Fitting a minibinder to the strand edge of a response regulator

The surface that concerned us was the edge of a beta sheet, with a helix and loops on either side. It belonged to a response regulator transcription factor from the Terrabacteria group, and it offered backbone groups for strand pairing, flanked by nonpolar patches. All the structures and effects here came from a predictive model rather than from measurement, and real binding may differ.

The target sequence was: MSEDRQPLSAASSEKKGRPPPPIQVLIAESDSALGDLYREALEGNGWEVTVVADARSVLERFQQAPPTVLLLNTLPDSDPVTVVEQVRSMPGTQDVVIVVLYDSMDRVDVQRLAGLDVQAWLSKTRATREQLAETVRGLVAGGTRAGARDQT

The starting minibinder, 66 residues long, was: SLNRKDVDMFFSLIPVGKNLVAKLVVRAPDGTVYTAEMTVPLRDVRTGEDMQRVNDILFDMILPRQ

Predicted starting complex, target first:
């Protein structure tokens, strides 16, 4: 006499062991060729990568769902400090890894951005993008635990 | 013979507590990769000149005699 409707006896433990969701990277870069180079390097880490070209698009994406990582360059419609201030003012952004890319040291405000919890300043590069991808991977691992957002 | 203009560089600053960990990766034209890193107080890095000074120190660690 088996009841084809099963009791609650066997299926209760299936939620564990699911792979964590992919890391989501938002690249803010107005130079589309450079944005594509960074996308390729970071997709090599197995991550989902989106490139946007202006600060308005950064903020729209954050309002929909904050990414795991923001890789932020100078944008035509806002400077990096203003973008980071706006992002950090939104709810749910304290764990986002924010990385600032620079091509001139004299335009980098390290003190101000550190006060906004920026995790790194990385030199812009075409030729050493593997080092960029490796560095971002280390920041993600150090800034979040694997599966931290879906802890159970 | 190895000059700044002849290499590819990747320079990173990562805050750790009250400090910055600064790392320089230099790739020579033959593909050899050199690295150096140092830790400096965050408060000591205020301007681009401060960043350049740290970069210069790290470069000299990689290639101390020219």

Every residue we meet numbered above 100 belongs to the target, and the rest belong to the binder. The binder's first strand paired with the target's edge, F11 with S123 and L13 with W121. On one side, F10 lay against L122 and the helix carrying Q131. On the other, a binder loop met Q111, and M51, from the binder's helix, rested near Y102 and V110. A script chose the changes, and each mutant was built on the best design so far, which we call the working design.

The first mutant combined F11Y, L42F and G48D. F11 had paired with S123 and touched Y102 and M105, loop residue L42 had met Q111 and A114, and helix residue G48 had grazed M105 and D106. Per the model, binding moved sharply downward relative to the working design. No reliable pose emerged. Added bulk, or an aspartate near the acidic D106, might have been responsible.

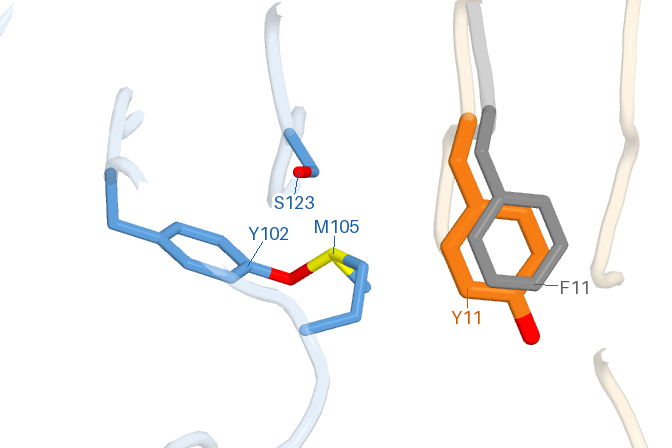
F11Y beside target Y102, M105 and S123, with the old side chain gray, the new one orange and target residues blue. In every panel, a dashed line is a polar contact in that particular model; some don't hold up in repeat predictions, and the text doesn't count them.

Next came M9H, G48Y and M51L. M9, in the first strand, had only brushed S123, T125 and T128, and G48 had made little contact, whereas M51 had nestled against Y102, M105, V108 and V110. Against the working design, this mutant likely lost on predicted binding. Y48 gained packing against M105 and D106, but L51 no longer reached Y102. Perhaps branched leucine fitted less well than long, flexible methionine.

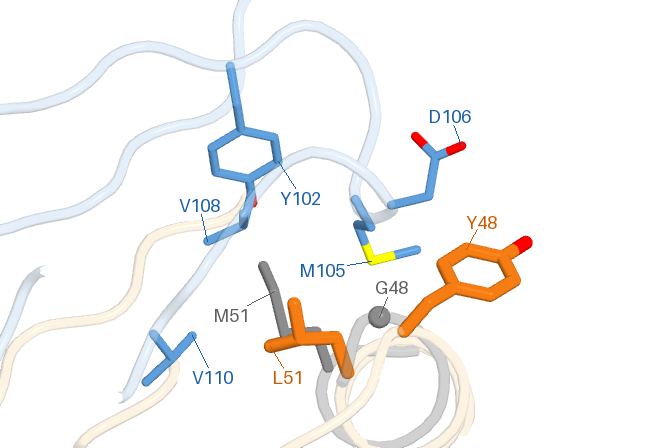
M51L and G48Y with target Y102, M105, D106, V108 and V110.

Another mutant carried L13Q, L20W, R46Q and Q52L. L13 had lain against W121, which L20 approached from the second strand; R46 in the loop had touched Q111, and Q52 in the helix, M105. Swapped into the working design, these changes severely impaired predicted binding. The model could not place the binder with confidence. Polar glutamine and bulky tryptophan may have spoiled the fit around W121.

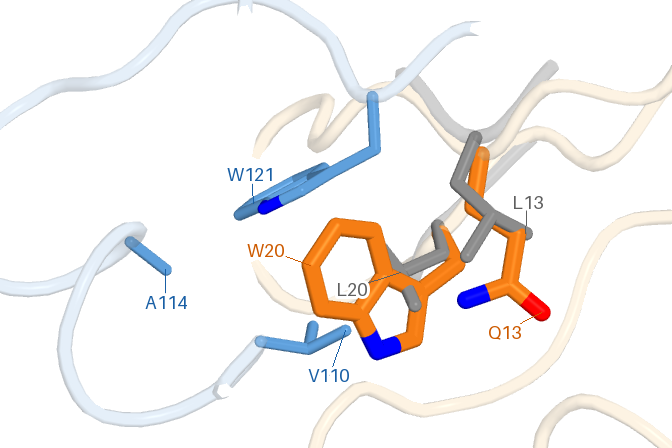
L13Q and L20W, overlaid on the earlier pose, near target V110, A114 and W121.

D8N, F10K, L13P and P15V all fell in the first strand. D8 had touched A127, F10 the patch around L122 and L132, L13 W121, and P15 both Q119 and W121. Modelled binding fell steeply, and the pose became uncertain. Proline lacks the amide hydrogen used in strand pairing, and lysine brought charge to a largely nonpolar site, so either could have done harm.

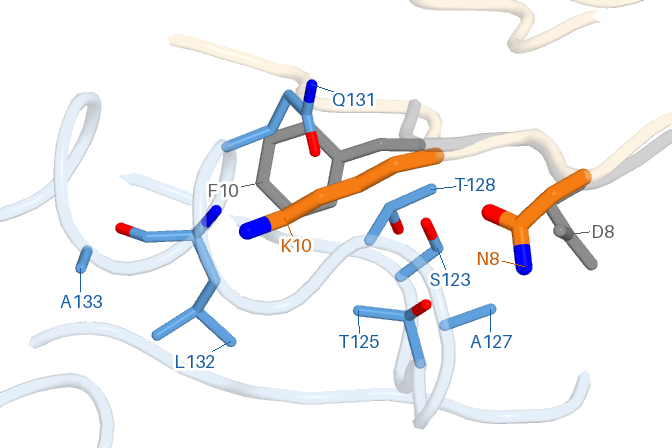
F10K and D8N, overlaid on the earlier pose, near target T125, A127, Q131 and L132.

I14V shortened a first-strand side chain that had leaned on L139. Against the working design, it was predicted to lose on binding. V14 only skimmed L139, and the contacts of R27 with A127 and of R46 with Q111 disappeared. Isoleucine's extra carbon probably supplied useful packing in this setting.

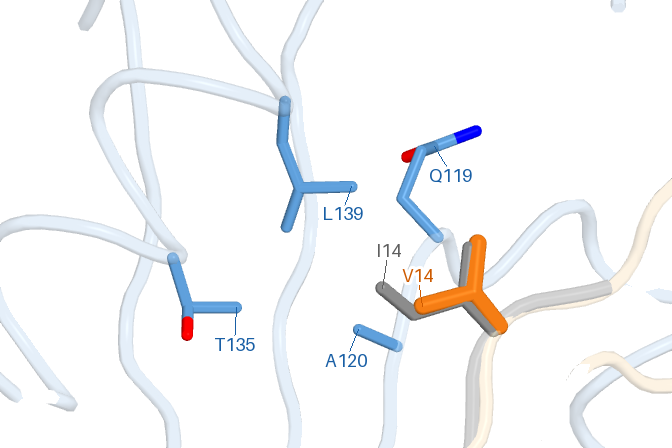
I14V with target Q119, A120, T135 and L139.

N55R replaced a helix residue that had rested on M105. Swapped in, it boosted predicted binding, and the mutant became the working design. R55 itself held no lasting contact, but the binder's loop gained backbone hydrogen bonds from R43 to Q111 and from R46 to V110. The benefit may therefore have been indirect.

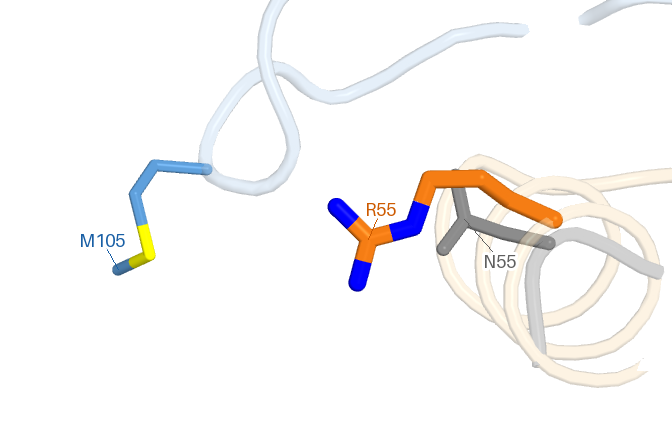
N55R beside target M105.

Then came P15K, R46K and G48A. P15 had touched W121, R46 had bonded to V110 and Q111, and G48 had grazed D106 and V108. Per the model, binding moved upward, and all three changes were carried forward. K15 lay against A114 and paired its backbone with Q119, K46 kept the V110 bond, and A48 reached Y102 and S104. Replacing proline freed an amide that plausibly extended the strand pairing, though no mutant isolated that effect.

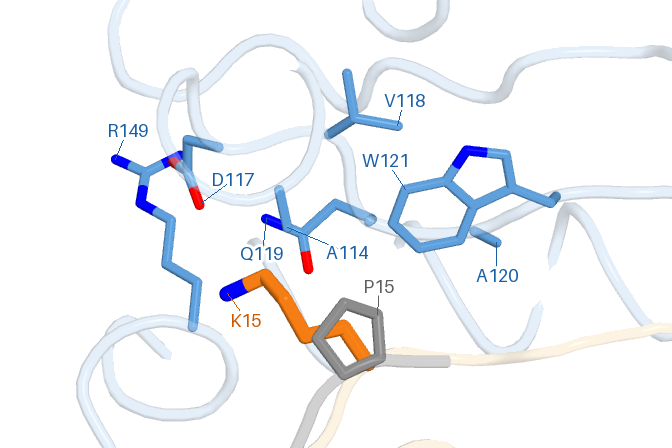
P15K with target A114, D117, Q119 and W121.

F10Y, F11L, L20M and V45L came together. F10 had sat among L122, L132 and neighbors, F11 against S123, L20 by now against W121, and loop residue V45 against V110 and Q111. This mutant likely lost heavily to the working design on computed binding. The binder shifted: Y10 hydrogen-bonded to Q131 but left L122 and L132, and L45 gave up V110. The tyrosine hydroxyl may have drawn the ring away from its nonpolar seat.

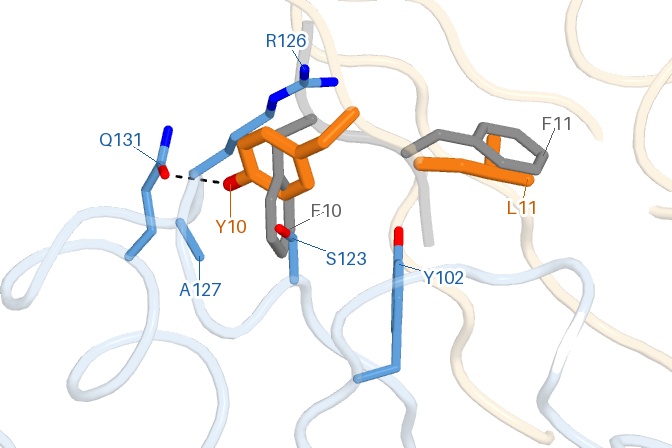
F10Y and F11L near target Y102, S123, R126 and Q131, with the old binder overlaid on the new pose.

R43K exchanged a loop residue that had scarcely reached Q111. Put into the working design, it left predicted binding essentially unaltered and was not kept. K43 was just as peripheral, as one might expect of a swap that preserved the charge.

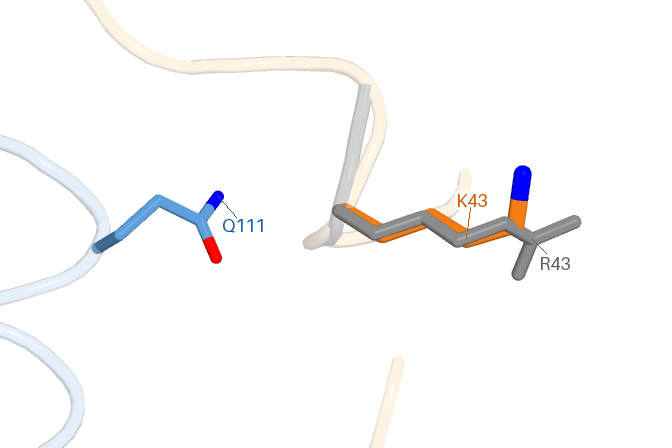
R43K beside target Q111.

The next mutant joined F11L, K15R, V25M and M51F. F11 and K15 had paired with S123 and Q119, second-strand V25 had touched Q131, and M51 had met Y102, V108, V110 and W121. In the model, binding dropped far below that of the working design. R15 formed a salt bridge with D117, but the binder moved, F51 contacted only V110 and Q111, and F10 lost Q131 and L132. Larger side chains at 25 and 51 possibly pushed it out of position.

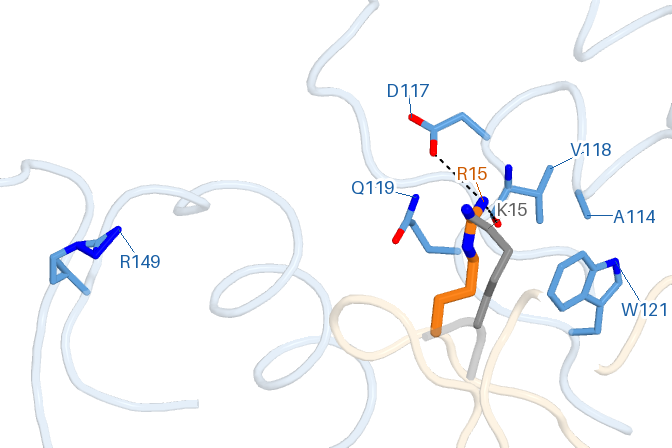
K15R with target D117, V118, Q119 and W121.

I14V and R43K then returned alongside I57E and P64K. I14 had leaned on L139, R43 had brushed Q111, and the helix residues I57 and P64 had made no stable target contact. Against the working design, this mutant likely won on predicted binding, and all four changes were kept. V14 again loosened from L139 and F10 lost L132 and T135, while D8 gained R126 and F11 gained M105 and a hydrogen bond to S123. Since I14V alone had lost and R43K had tied, the helix changes were the likelier cause, perhaps because removing proline steadied the helix. The contacts did not settle it.

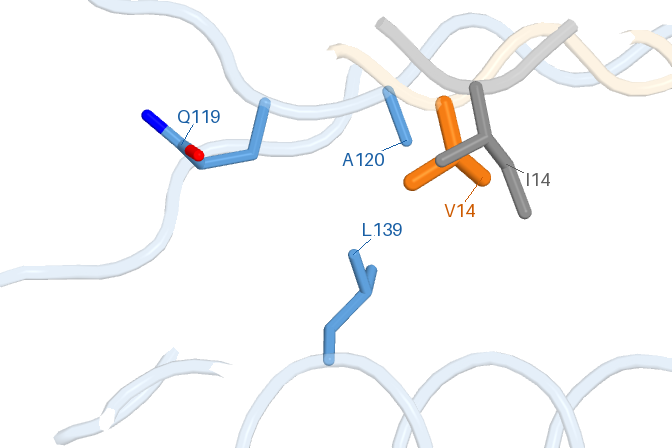
I14V with target Q119, A120 and L139.

D8P, K15D, K43A and A48R followed. D8 had touched R126, K15 now had a salt bridge with D117, K43 had grazed Q111, and A48 had rested on M105 and D106. Swapped in, the changes greatly impaired expected binding. D15 kept its pairing with Q119 but lost the salt bridge, A114 and W121, and P8 lost steady contact. Putting a negative charge near D117 was a plausible cost.

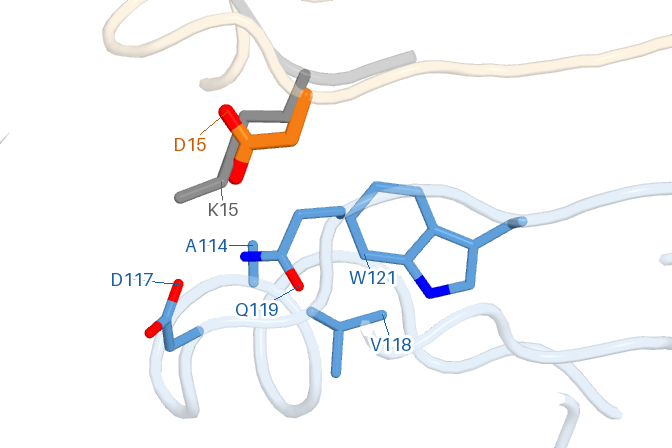
K15D with target A114, D117, Q119 and W121.

K46A trimmed a loop side chain that had lain against Q111. Per the model, binding moved neither appreciably up nor down, and K46 stayed. A46 hardly reached Q111, which suggested that this packing had contributed little.

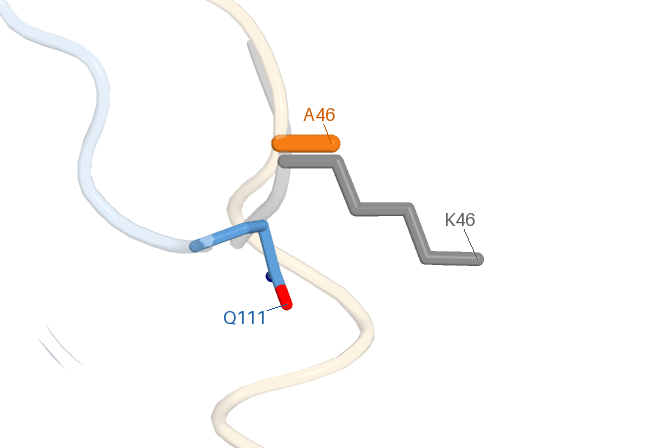
K46A beside target Q111.

F10E, F11I and K15Y altered the first strand. F10 had touched L122, T128 and Q131; F11, M105 and S123; and K15, A114, D117, Q119 and W121. Against the working design, the mutant was predicted to lose by a wide margin. E10 contacted only A127, I11 traded M105 for W121, and Y15 packed broadly but made no salt bridge. Glutamate was probably a poor substitute for a ring against L122.

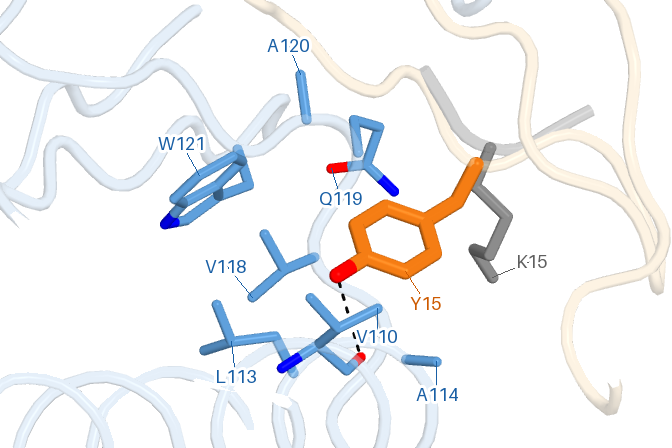
K15Y with target V110, A114, V118, Q119 and A120.

Another combination was M9F, F10R, L42V and Q52M. The backbones of M9 and L42 had bonded to T125 and Q111, F10 had covered L122, and Q52 had skimmed M105. Introduced together, these changes strongly impaired modelled binding. Both backbone bonds survived and M52 settled against M105, but R10 left L122 and V42 left A114. Lost nonpolar packing may have outweighed the gain.

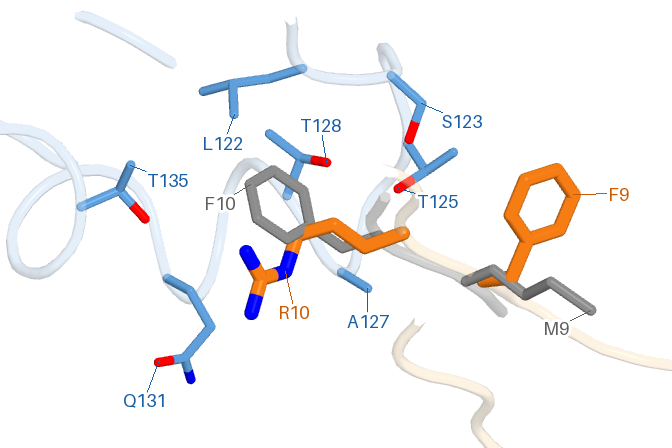
F10R and M9F with target L122, T125, A127, T128 and Q131.

K15R, V25A and L42Y changed the residue bridging to D117, the one resting on Q131, and the loop residue against Q111 and A114. Computed binding moved far downward. R15 bonded to the backbone of A114 without bridging to D117, A25 and Y42 kept their partners, and M9 lost its bond to T125. The missing bridge might have mattered, although the earlier R15 mutant had made it and still fared badly.

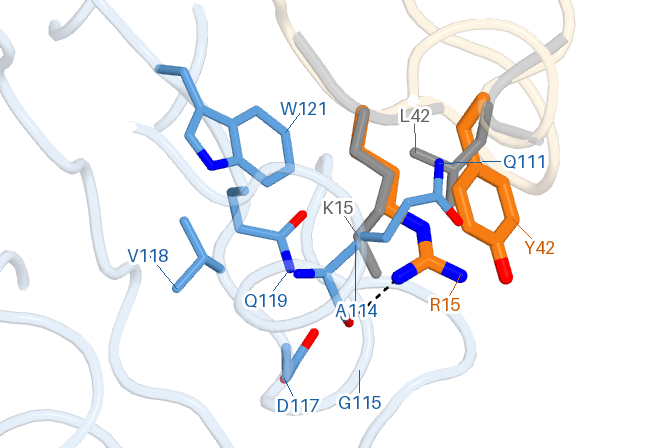
K15R and L42Y with target Q111, A114, D117 and Q119.

The best design overall thus carried I14V, P15K, R43K, R46K, G48A, N55R, I57E and P64K. It had a confidently modelled interface and was predicted to bind far better than the start.

Its sequence was: SLNRKDVDMFFSLVKVGKNLVAKLVVRAPDGTVYTAEMTVPLKDVKTAEDMQRVRDELFDMILKRQ

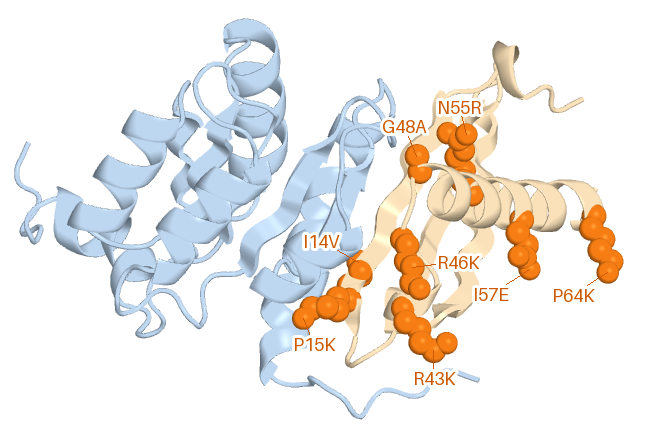
The whole final complex, with the target pale blue, the binder pale orange and side chains that differ from the start as orange spheres.

So what did this target want? The predictions favored a strand paired along its edge, with the backbones of binder positions 9, 11, 13 and 15 bonded to T125, S123, W121 and Q119. Along it they favored phenylalanine at 10 against L122 and at 11 against M105, leucine at 13 against W121, and lysine at 15 reaching D117. Beside the strand they favored leucine at 42 against A114, loop backbone bonds to Q111, a small alanine at 48, and flexible methionine at 51 among Y102, M105, V108 and V110. Arginine at 55 helped on its own, while 43 tolerated lysine and 46 alanine.

Most other preferences were inferred from grouped changes. With that caution, the predictions argued against charge or a hydroxyl at 10, proline within the pairing strand, an acid facing D117, and extra bulk at 42, 48 or 51.